# Mutating a minibinder against a glycolipid-binding domain

The target was a glycolipid-binding domain-containing protein from Rossellomorea.

Target sequence: MIRWKNQREETEELSLTEKDGCITIQSTVHHSATEIRYSLELDRSWTFRKGSIRIGDRSLTLHADGSGSWSDGEHGPIEELTGAIDIDISCTPFTNSLPINRMEWVQGRTVSMDVVYLSVPDLTFRKVNQHYTLLRDSNGIREFCYQSPTYESSIFVDREGLVVDYPGLFLRI

Starting binder sequence: MKLSKKEKKERKKLIKSLAKEHGFEQLSDNQIEADFGGGRPVRFFLNEDTIEDVLDEFLVFLEQHLKDKEKN

Predicted complex (target, then binder):
């Protein structure tokens, strides 16, 4: 069981299970008046394949083939998302681990990527460009420089690529 | 929802005003650097194509900064 808190002292509890070459994520995010539950299915390379998120009576499910094709299972391909590999869910630091664990990193080299940014609680999504740079790798902690369209900040991850500190936003507890 | 040019300008002006009030550094017309403690600066991009979203992000970071100051 992995736990984080955000800047409002709201908590997340996440379980990660590896079975038969799949990685399954089950998580609950406790916001003050609401509970957010999400699940992810990743392949053995940490590539996103399916995610479901539920908030009260609203829910969303997204599918990805791992090669840049996305759908919701009802309306065919979502063409505006084409080319993105990872999902980034706004209420959790967990999804920052997807590109970190999927890719190999050379210290000082910046990798540019398109991701599907899923905004919570409104459950809207769009493709955005992000950058990650491995800045330092010391004593089991890696520091990445993360850059979104709106800001850049450090993210610190443990040996398993899971966030321990996202300054100003999330802290492992 | 798409903001007008006037609304974008007002958001940029608001962010700069709040940054000045809290002693954050303006690196350029379109970039603010804020140290919310611990020596780990966050840089915000105020360009026309980012301004619609960056105010919300800036306020999230600022809210935490103000909570930390109240605790100390």

All structures and binding outcomes below were computed, not measured.

## Trial 1

Phe61→Leu/Gln64→Met/Lys67→Arg altered the binder's second helix. Phe61 had rested against target Tyr151, Gly168 and Leu169, Gln64 had touched target Gln7 and Gly168, and Lys67 had hydrogen-bonded to Gln7's backbone.

Scoring these mutations suggested poorer binding, so the starting design remained the incumbent. The variant could not be placed reliably on the target. Losing the aromatic ring may have mattered, but no mutation was isolated.

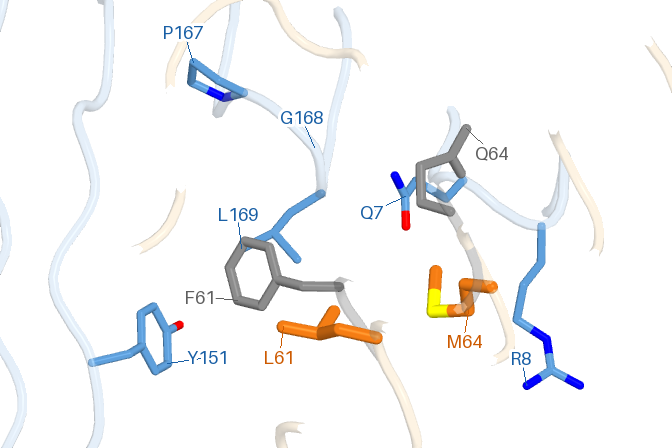
Phe61→Leu and Gln64→Met near target Gln7, Tyr151, Gly168 and Leu169, with old side chains gray, new ones orange and target residues blue. The close-ups each come from a single predicted structure, whose polar contacts are dashed; only those that persist from model to model count as bonds in the text.

## Trial 2

Asp53→Glu/Val60→Ile/Gln64→Ala changed the same helix. Asp53 had formed a salt bridge with target Arg126, Val60 had touched target Gln7, and Gln64 had met Gln7 and Gly168.

The variant's affinity was estimated to be higher, and it became the incumbent. Glu53 kept the bridge, while Ile60 and Ala64 contacted Gln7. Glutamate's longer reach could have helped, as could the greater helix-forming tendency of all three replacements.

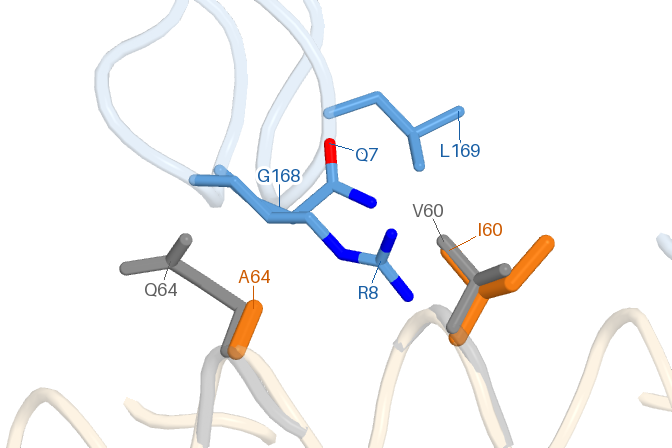
Gln64→Ala and Val60→Ile beside target Gln7, Arg8, Gly168 and Leu169.

## Trial 3

Arg40→Asp reversed a charge in a binder loop. The arginine had paired with target Glu143 and lain against Ser154 and Phe156, close to the target's similarly charged Arg136.

With Arg40→Asp in place, the binder was predicted to underperform the incumbent. Its bound position was uncertain. Any relief of repulsion from Arg136 was probably outweighed by placing an acid near Glu143 and losing arginine's packing.

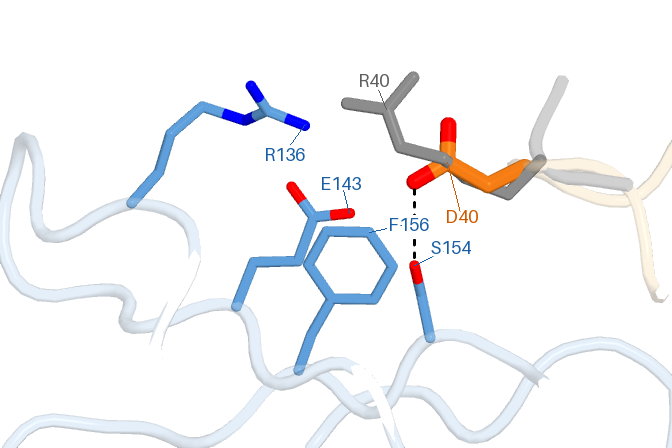
Arg40→Asp near target Arg136, Glu143, Ser154 and Phe156.

## Trial 4

Phe44→Trp enlarged a ring on the binder's third strand that had leaned on target Tyr151.

If this mutation were made, binding would be expected to suffer severely. No dependable complex emerged. Tryptophan's double ring may have been too bulky for the space beside Tyr151.

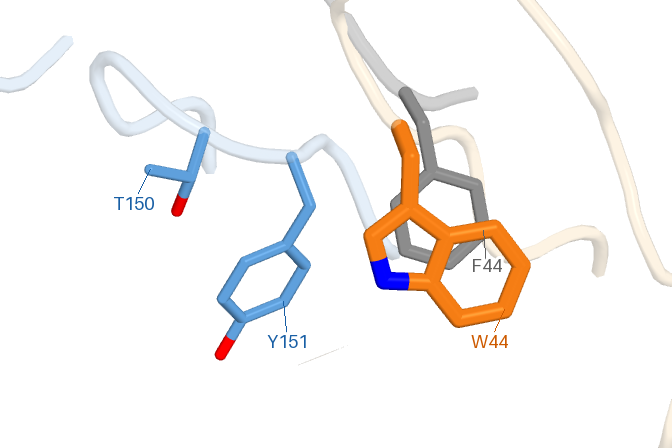
Phe44→Trp beside target Thr150 and Tyr151.

## Trial 5

Val42→Asn/Ile60→Asn/Glu63→Lys spanned the binder's third strand and second helix. Val42 had contacted target Tyr151 and Ser153, Ile60 had touched target Gln7, and Glu63 had formed a salt bridge with target Arg8.

Once this variant was considered, binding was expected to fall far below the incumbent's. Its contacts could not be established. Polar amides are costly to bury and lysine could repel Arg8, so any of the mutations might have contributed.

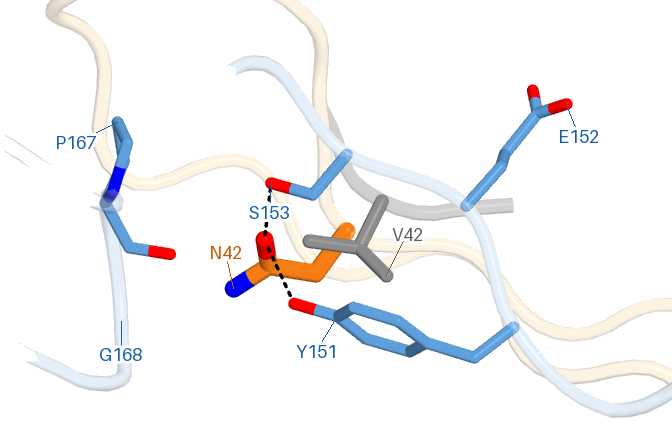
Val42→Asn near target Tyr151, Glu152 and Ser153.

## Trial 6

Arg40→Glu replaced the binder's loop arginine, which had bridged to target Glu143 and touched Ser154 and Phe156.

Scoring it suggested weaker binding than the incumbent's, with no trustworthy bound arrangement. Both acids had now lost ground, which pointed to negative charge or the loss of arginine, more than to aspartate's shortness, as the problem.

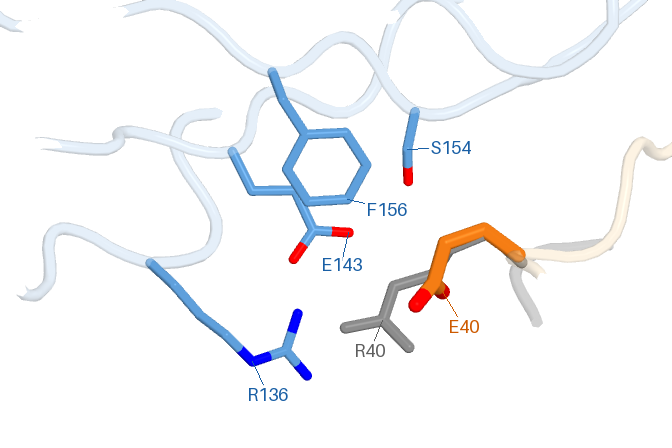
Arg40→Glu near target Arg136, Glu143, Ser154 and Phe156.

## Trial 7

Glu53→Lys/Glu57→Met replaced two acids on the binder's second helix. Glu53 had paired with target Arg126, and Glu57 had lain against target Tyr151.

The variant's affinity was estimated to be lower than the incumbent's. Met57 still touched Tyr151, but Lys53 set a positive charge against Arg126, and binder Arg40 lost contact with target Phe156. Turning attraction into repulsion was the likeliest cause, though methionine's share was unknown.

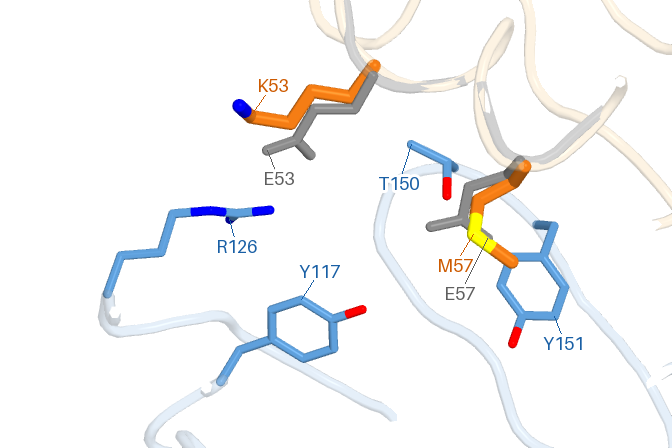
Glu57→Met and Glu53→Lys with target Tyr117, Arg126, Thr150 and Tyr151.

## Trial 8

Phe44→Tyr added a hydroxyl to the binder's strand residue that had contacted target Tyr151.

With tyrosine in place, the binder was predicted to trail the incumbent by a wide margin, and its placement was unresolved. Together with the tryptophan result, this suggested a snug site intolerant of extra bulk or polarity.

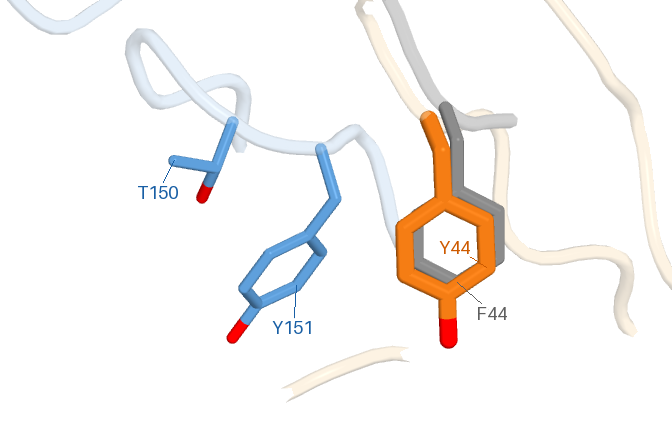
Phe44→Tyr beside target Thr150 and Tyr151.

## Trial 9

Phe61→Glu put an acid where the binder's helix had presented a ring to target Tyr151, Gly168 and Leu169.

If it were made, the prediction was that binding would be badly compromised. Modelling gave no convincing complex. The mutation probably both removed hydrophobic packing and forced a charge into a largely nonpolar patch.

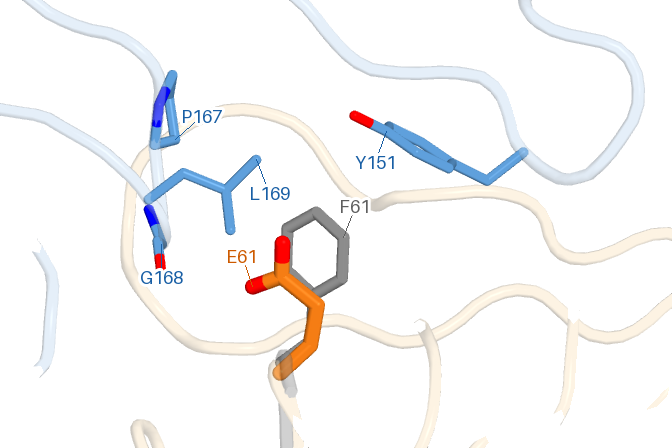
Phe61→Glu, overlaid on the earlier design's pose, with target Tyr151, Pro167, Gly168 and Leu169.

## Trial 10

Glu53→Lys/Phe61→Leu combined two binder helix mutations seen earlier. Glu53 had bridged to target Arg126, and Phe61 had covered target Tyr151, Gly168 and Leu169.

Once they were combined, binding was expected to drop sharply relative to the incumbent. No reliable geometry was obtained. Charge repulsion and a smaller hydrophobic surface may have compounded each other, although neither mutation was tested alone.

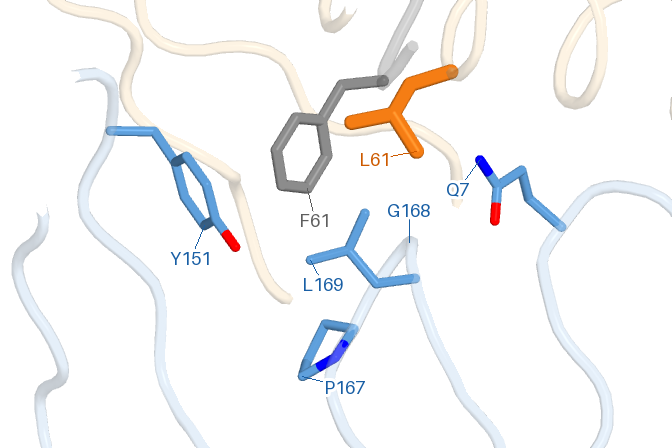
Phe61→Leu near target Gln7, Tyr151, Gly168 and Leu169.

## Trial 11

Thr50→Tyr/Glu57→His introduced two rings into the binder. Thr50, in a loop, had only grazed target Pro149 and Thr150, while the helix's Glu57 had rested on target Tyr151.

Scoring the pair suggested much better binding, making this the incumbent. Tyr50 settled against Pro149, and His57 hydrogen-bonded to Thr150 while touching both it and Tyr151. Elsewhere, binder Glu63 gained packing with target Arg8, while binder Arg40 left target Phe156 and binder Arg43 lost its salt bridge to target Glu152.

Aromatic rings sit well on proline, and histidine offers both a flat face and hydrogen bonding, so either mutation could have driven the gain.

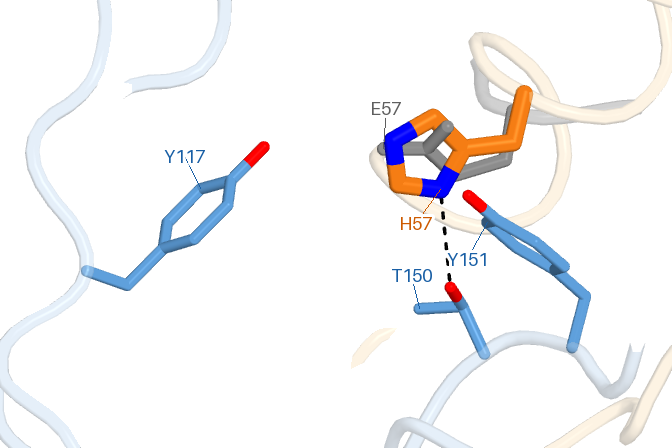
Glu57→His with target Tyr117, Thr150 and Tyr151.

## Trial 12

Phe45→Leu/Tyr50→Leu/Lys67→Thr altered the binder's strand, loop and helix. Phe45 had spread across target Gln147, Thr150, Tyr151 and Glu152, sharing a backbone hydrogen bond with Thr150. Tyr50 had met target Pro149, and Lys67 had bonded to target Gln7's backbone.

The variant's affinity was estimated to be far below the incumbent's. Leu45 kept the backbone bond but touched only Thr150, Leu50 contacted Pro149 and Thr150, and Thr67 found no stable partner. Binder Arg43 regained its bridge to target Glu152. The shrunken footprint at position 45 was a plausible cause, though not an isolated one.

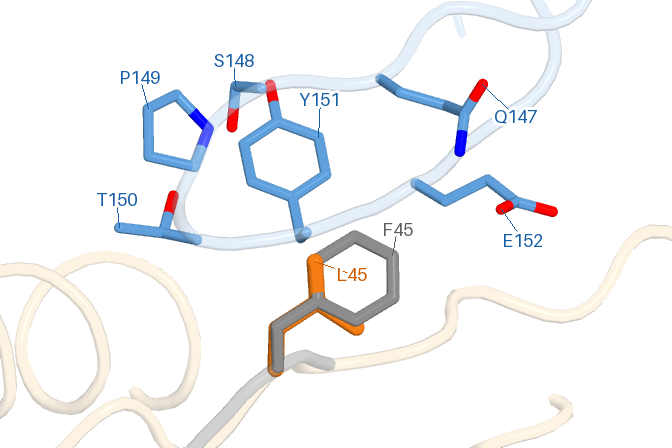
Phe45→Leu along target Gln147 through Glu152.

## Trial 13

Val42→Trp enlarged a binder strand residue that had sat against target Tyr151 and Ser153.

With tryptophan in place, the binder was predicted to underperform the incumbent greatly. Yet Trp42 kept both contacts, reached target Tyr166 and Leu169, and hydrogen-bonded to Ser153 and target Pro167's backbone. Despite some gains elsewhere too, binder His57, Phe61 and Glu63 lost packing against target Thr150, Gly168 and Arg8, respectively. The large ring may have made its contacts by displacing the helix.

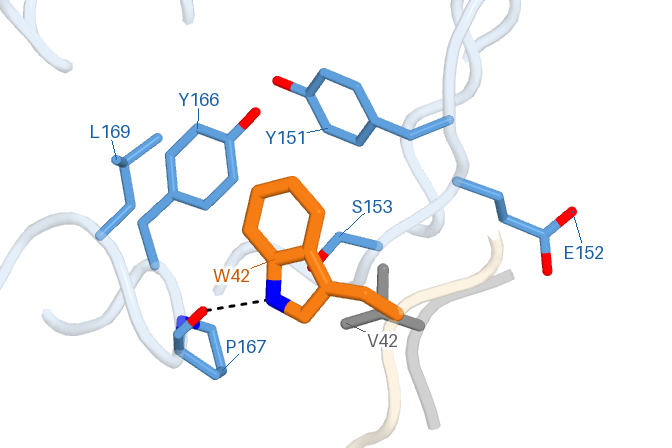
Val42→Trp among target Tyr151, Ser153, Tyr166, Pro167 and Leu169.

## Trial 14

Pro41→His/Val54→Tyr changed a binder loop residue that had brushed target Glu152 and a helix residue that had pressed on target Thr150.

If both were made, binding would be expected to weaken drastically. The model could not settle on a bound orientation. Tyrosine may have crowded Thr150, or removing the rigid proline may have loosened the loop leading into the third strand.

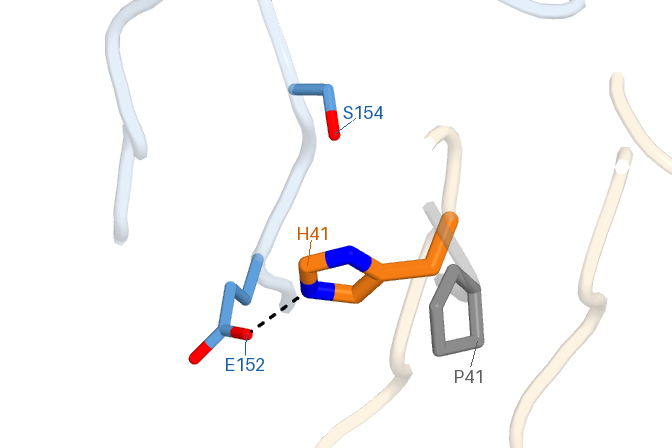
Pro41→His near target Glu152 and Ser154.

## Trial 15

Val54→Ala trimmed the binder side chain that had contacted target Thr150.

Once this variant was considered, binding was expected to increase, and it became the incumbent. Ala54 still touched Thr150, but binder Val42 and His57 lost packing on target Ser153 and Thr150, respectively, and binder Lys67 lost its bond to target Gln7. The contacts did not explain the gain. Alanine may simply have suited the helix, or a tight space, better.

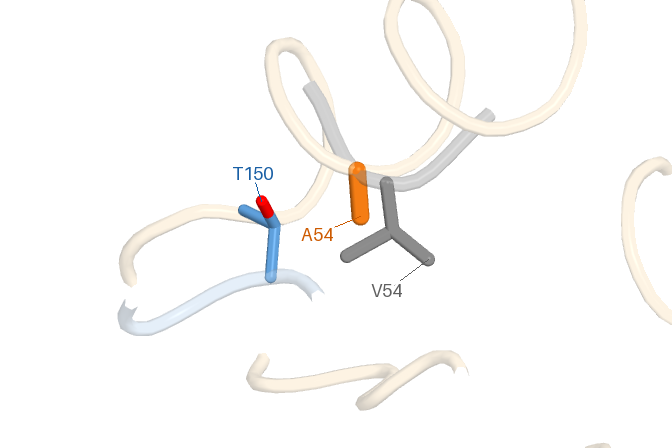
Val54→Ala beside target Thr150.

## Trial 16

Ala54→Val/Ile60→Val restored two of the binder's starting residues. Ala54 had contacted target Thr150, while Ile60 by now only skimmed target Gln7 and Leu169.

Scoring the reversions suggested poorer binding than the incumbent's. Val54 touched Thr150, and Val60 packed against Gln7 and Leu169. Binder His57 regained packing on Thr150 but lost a hydrogen bond to target Tyr117. The preference for alanine at position 54 could account for the decline, perhaps through His57's positioning, leaving the role of position 60 unclear.

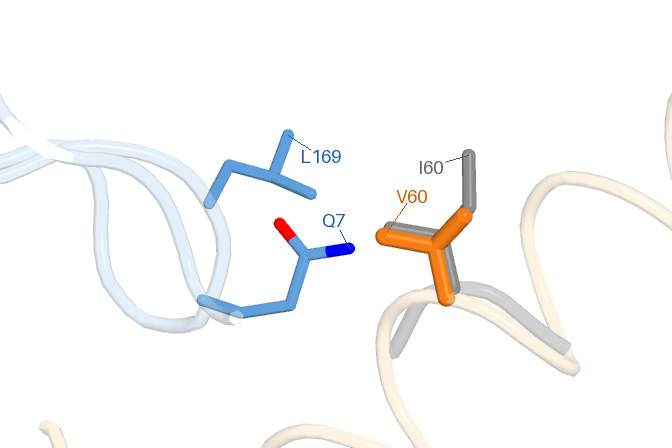
Ile60→Val beside target Gln7 and Leu169.

## Trial 17

Phe61→Gln/Ala64→Tyr removed one ring from the binder's helix and added another a turn later. Phe61 had engaged target Tyr151, Gly168 and Leu169, and Ala64 had touched target Gln7 and Gly168.

The variant's affinity was estimated to be much lower than the incumbent's. Gln61 retained Gly168 and Leu169 but lost Tyr151, and Tyr64 reached no new partners. Among other shifts, binder Arg40 regained its salt bridge to target Glu143, while binder Lys71 lost its bridge to target Glu9. Every variant lacking Phe61 had fared worse, making that ring's removal the leading suspect.

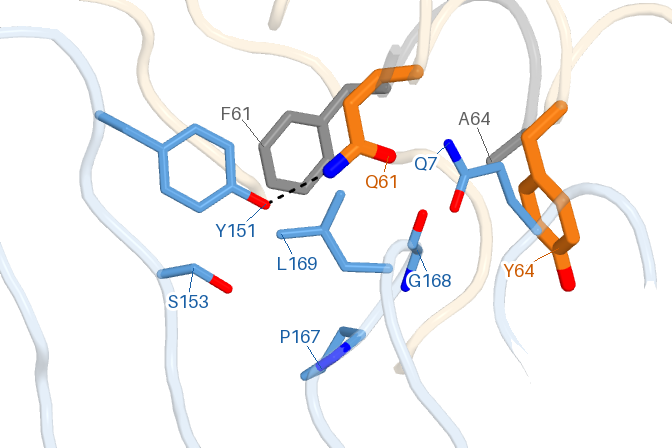
Phe61→Gln and Ala64→Tyr with target Gln7, Tyr151, Gly168 and Leu169.

## The final design

The best design came from trial 15 and was predicted to bind far better than the start, with a confidently modelled interface. It carried Thr50→Tyr/Asp53→Glu/Val54→Ala/Glu57→His/Val60→Ile/Gln64→Ala.

Final sequence: MKLSKKEKKERKKLIKSLAKEHGFEQLSDNQIEADFGGGRPVRFFLNEDYIEEALDHFLIFLEAHLKDKEKN

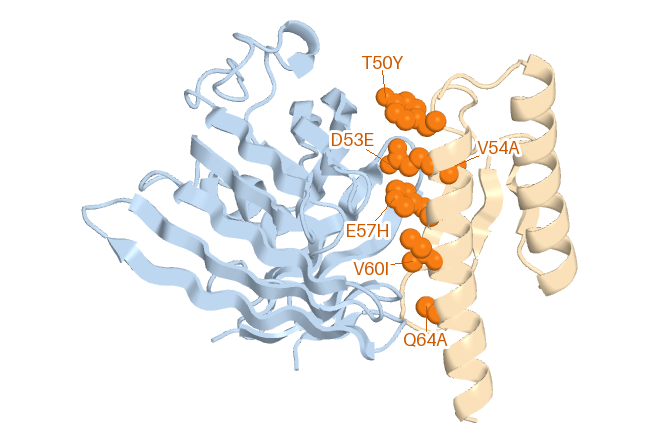
The final complex, with the target pale blue, the binder pale orange and side chains that differ from the start as orange spheres.

## What this target wants from a binder

The predictions favored a binder gathered around target Pro149 through Glu152. Binder Arg43 and Phe45 made backbone hydrogen bonds to this stretch, while binder Val42, Phe44, Phe45, His57 and Phe61 surrounded target Tyr151. Single mutations supported a compact side chain at 42, phenylalanine at 44 and 61, and alanine at 54.

Evidence from combined mutations favored phenylalanine at 45, tyrosine at 50 against target Pro149, and histidine at 57, bonding to target Tyr117 and Thr150. Isoleucine at 60 and alanine at 64 also arrived in a favorable combination. Binder acids at 53, 63 and 71's opposite, a lysine, were matched by charge: Glu53 paired with target Arg126, Glu63 with target Arg8, and Lys71 with target Glu9.

The predictions disfavored acids at binder positions 40 and 61, larger rings at 44, and tryptophan at 42, despite its extra contacts. Variants with lysine facing the target's arginines, or tyrosine at 54, also lost ground, though always alongside other mutations.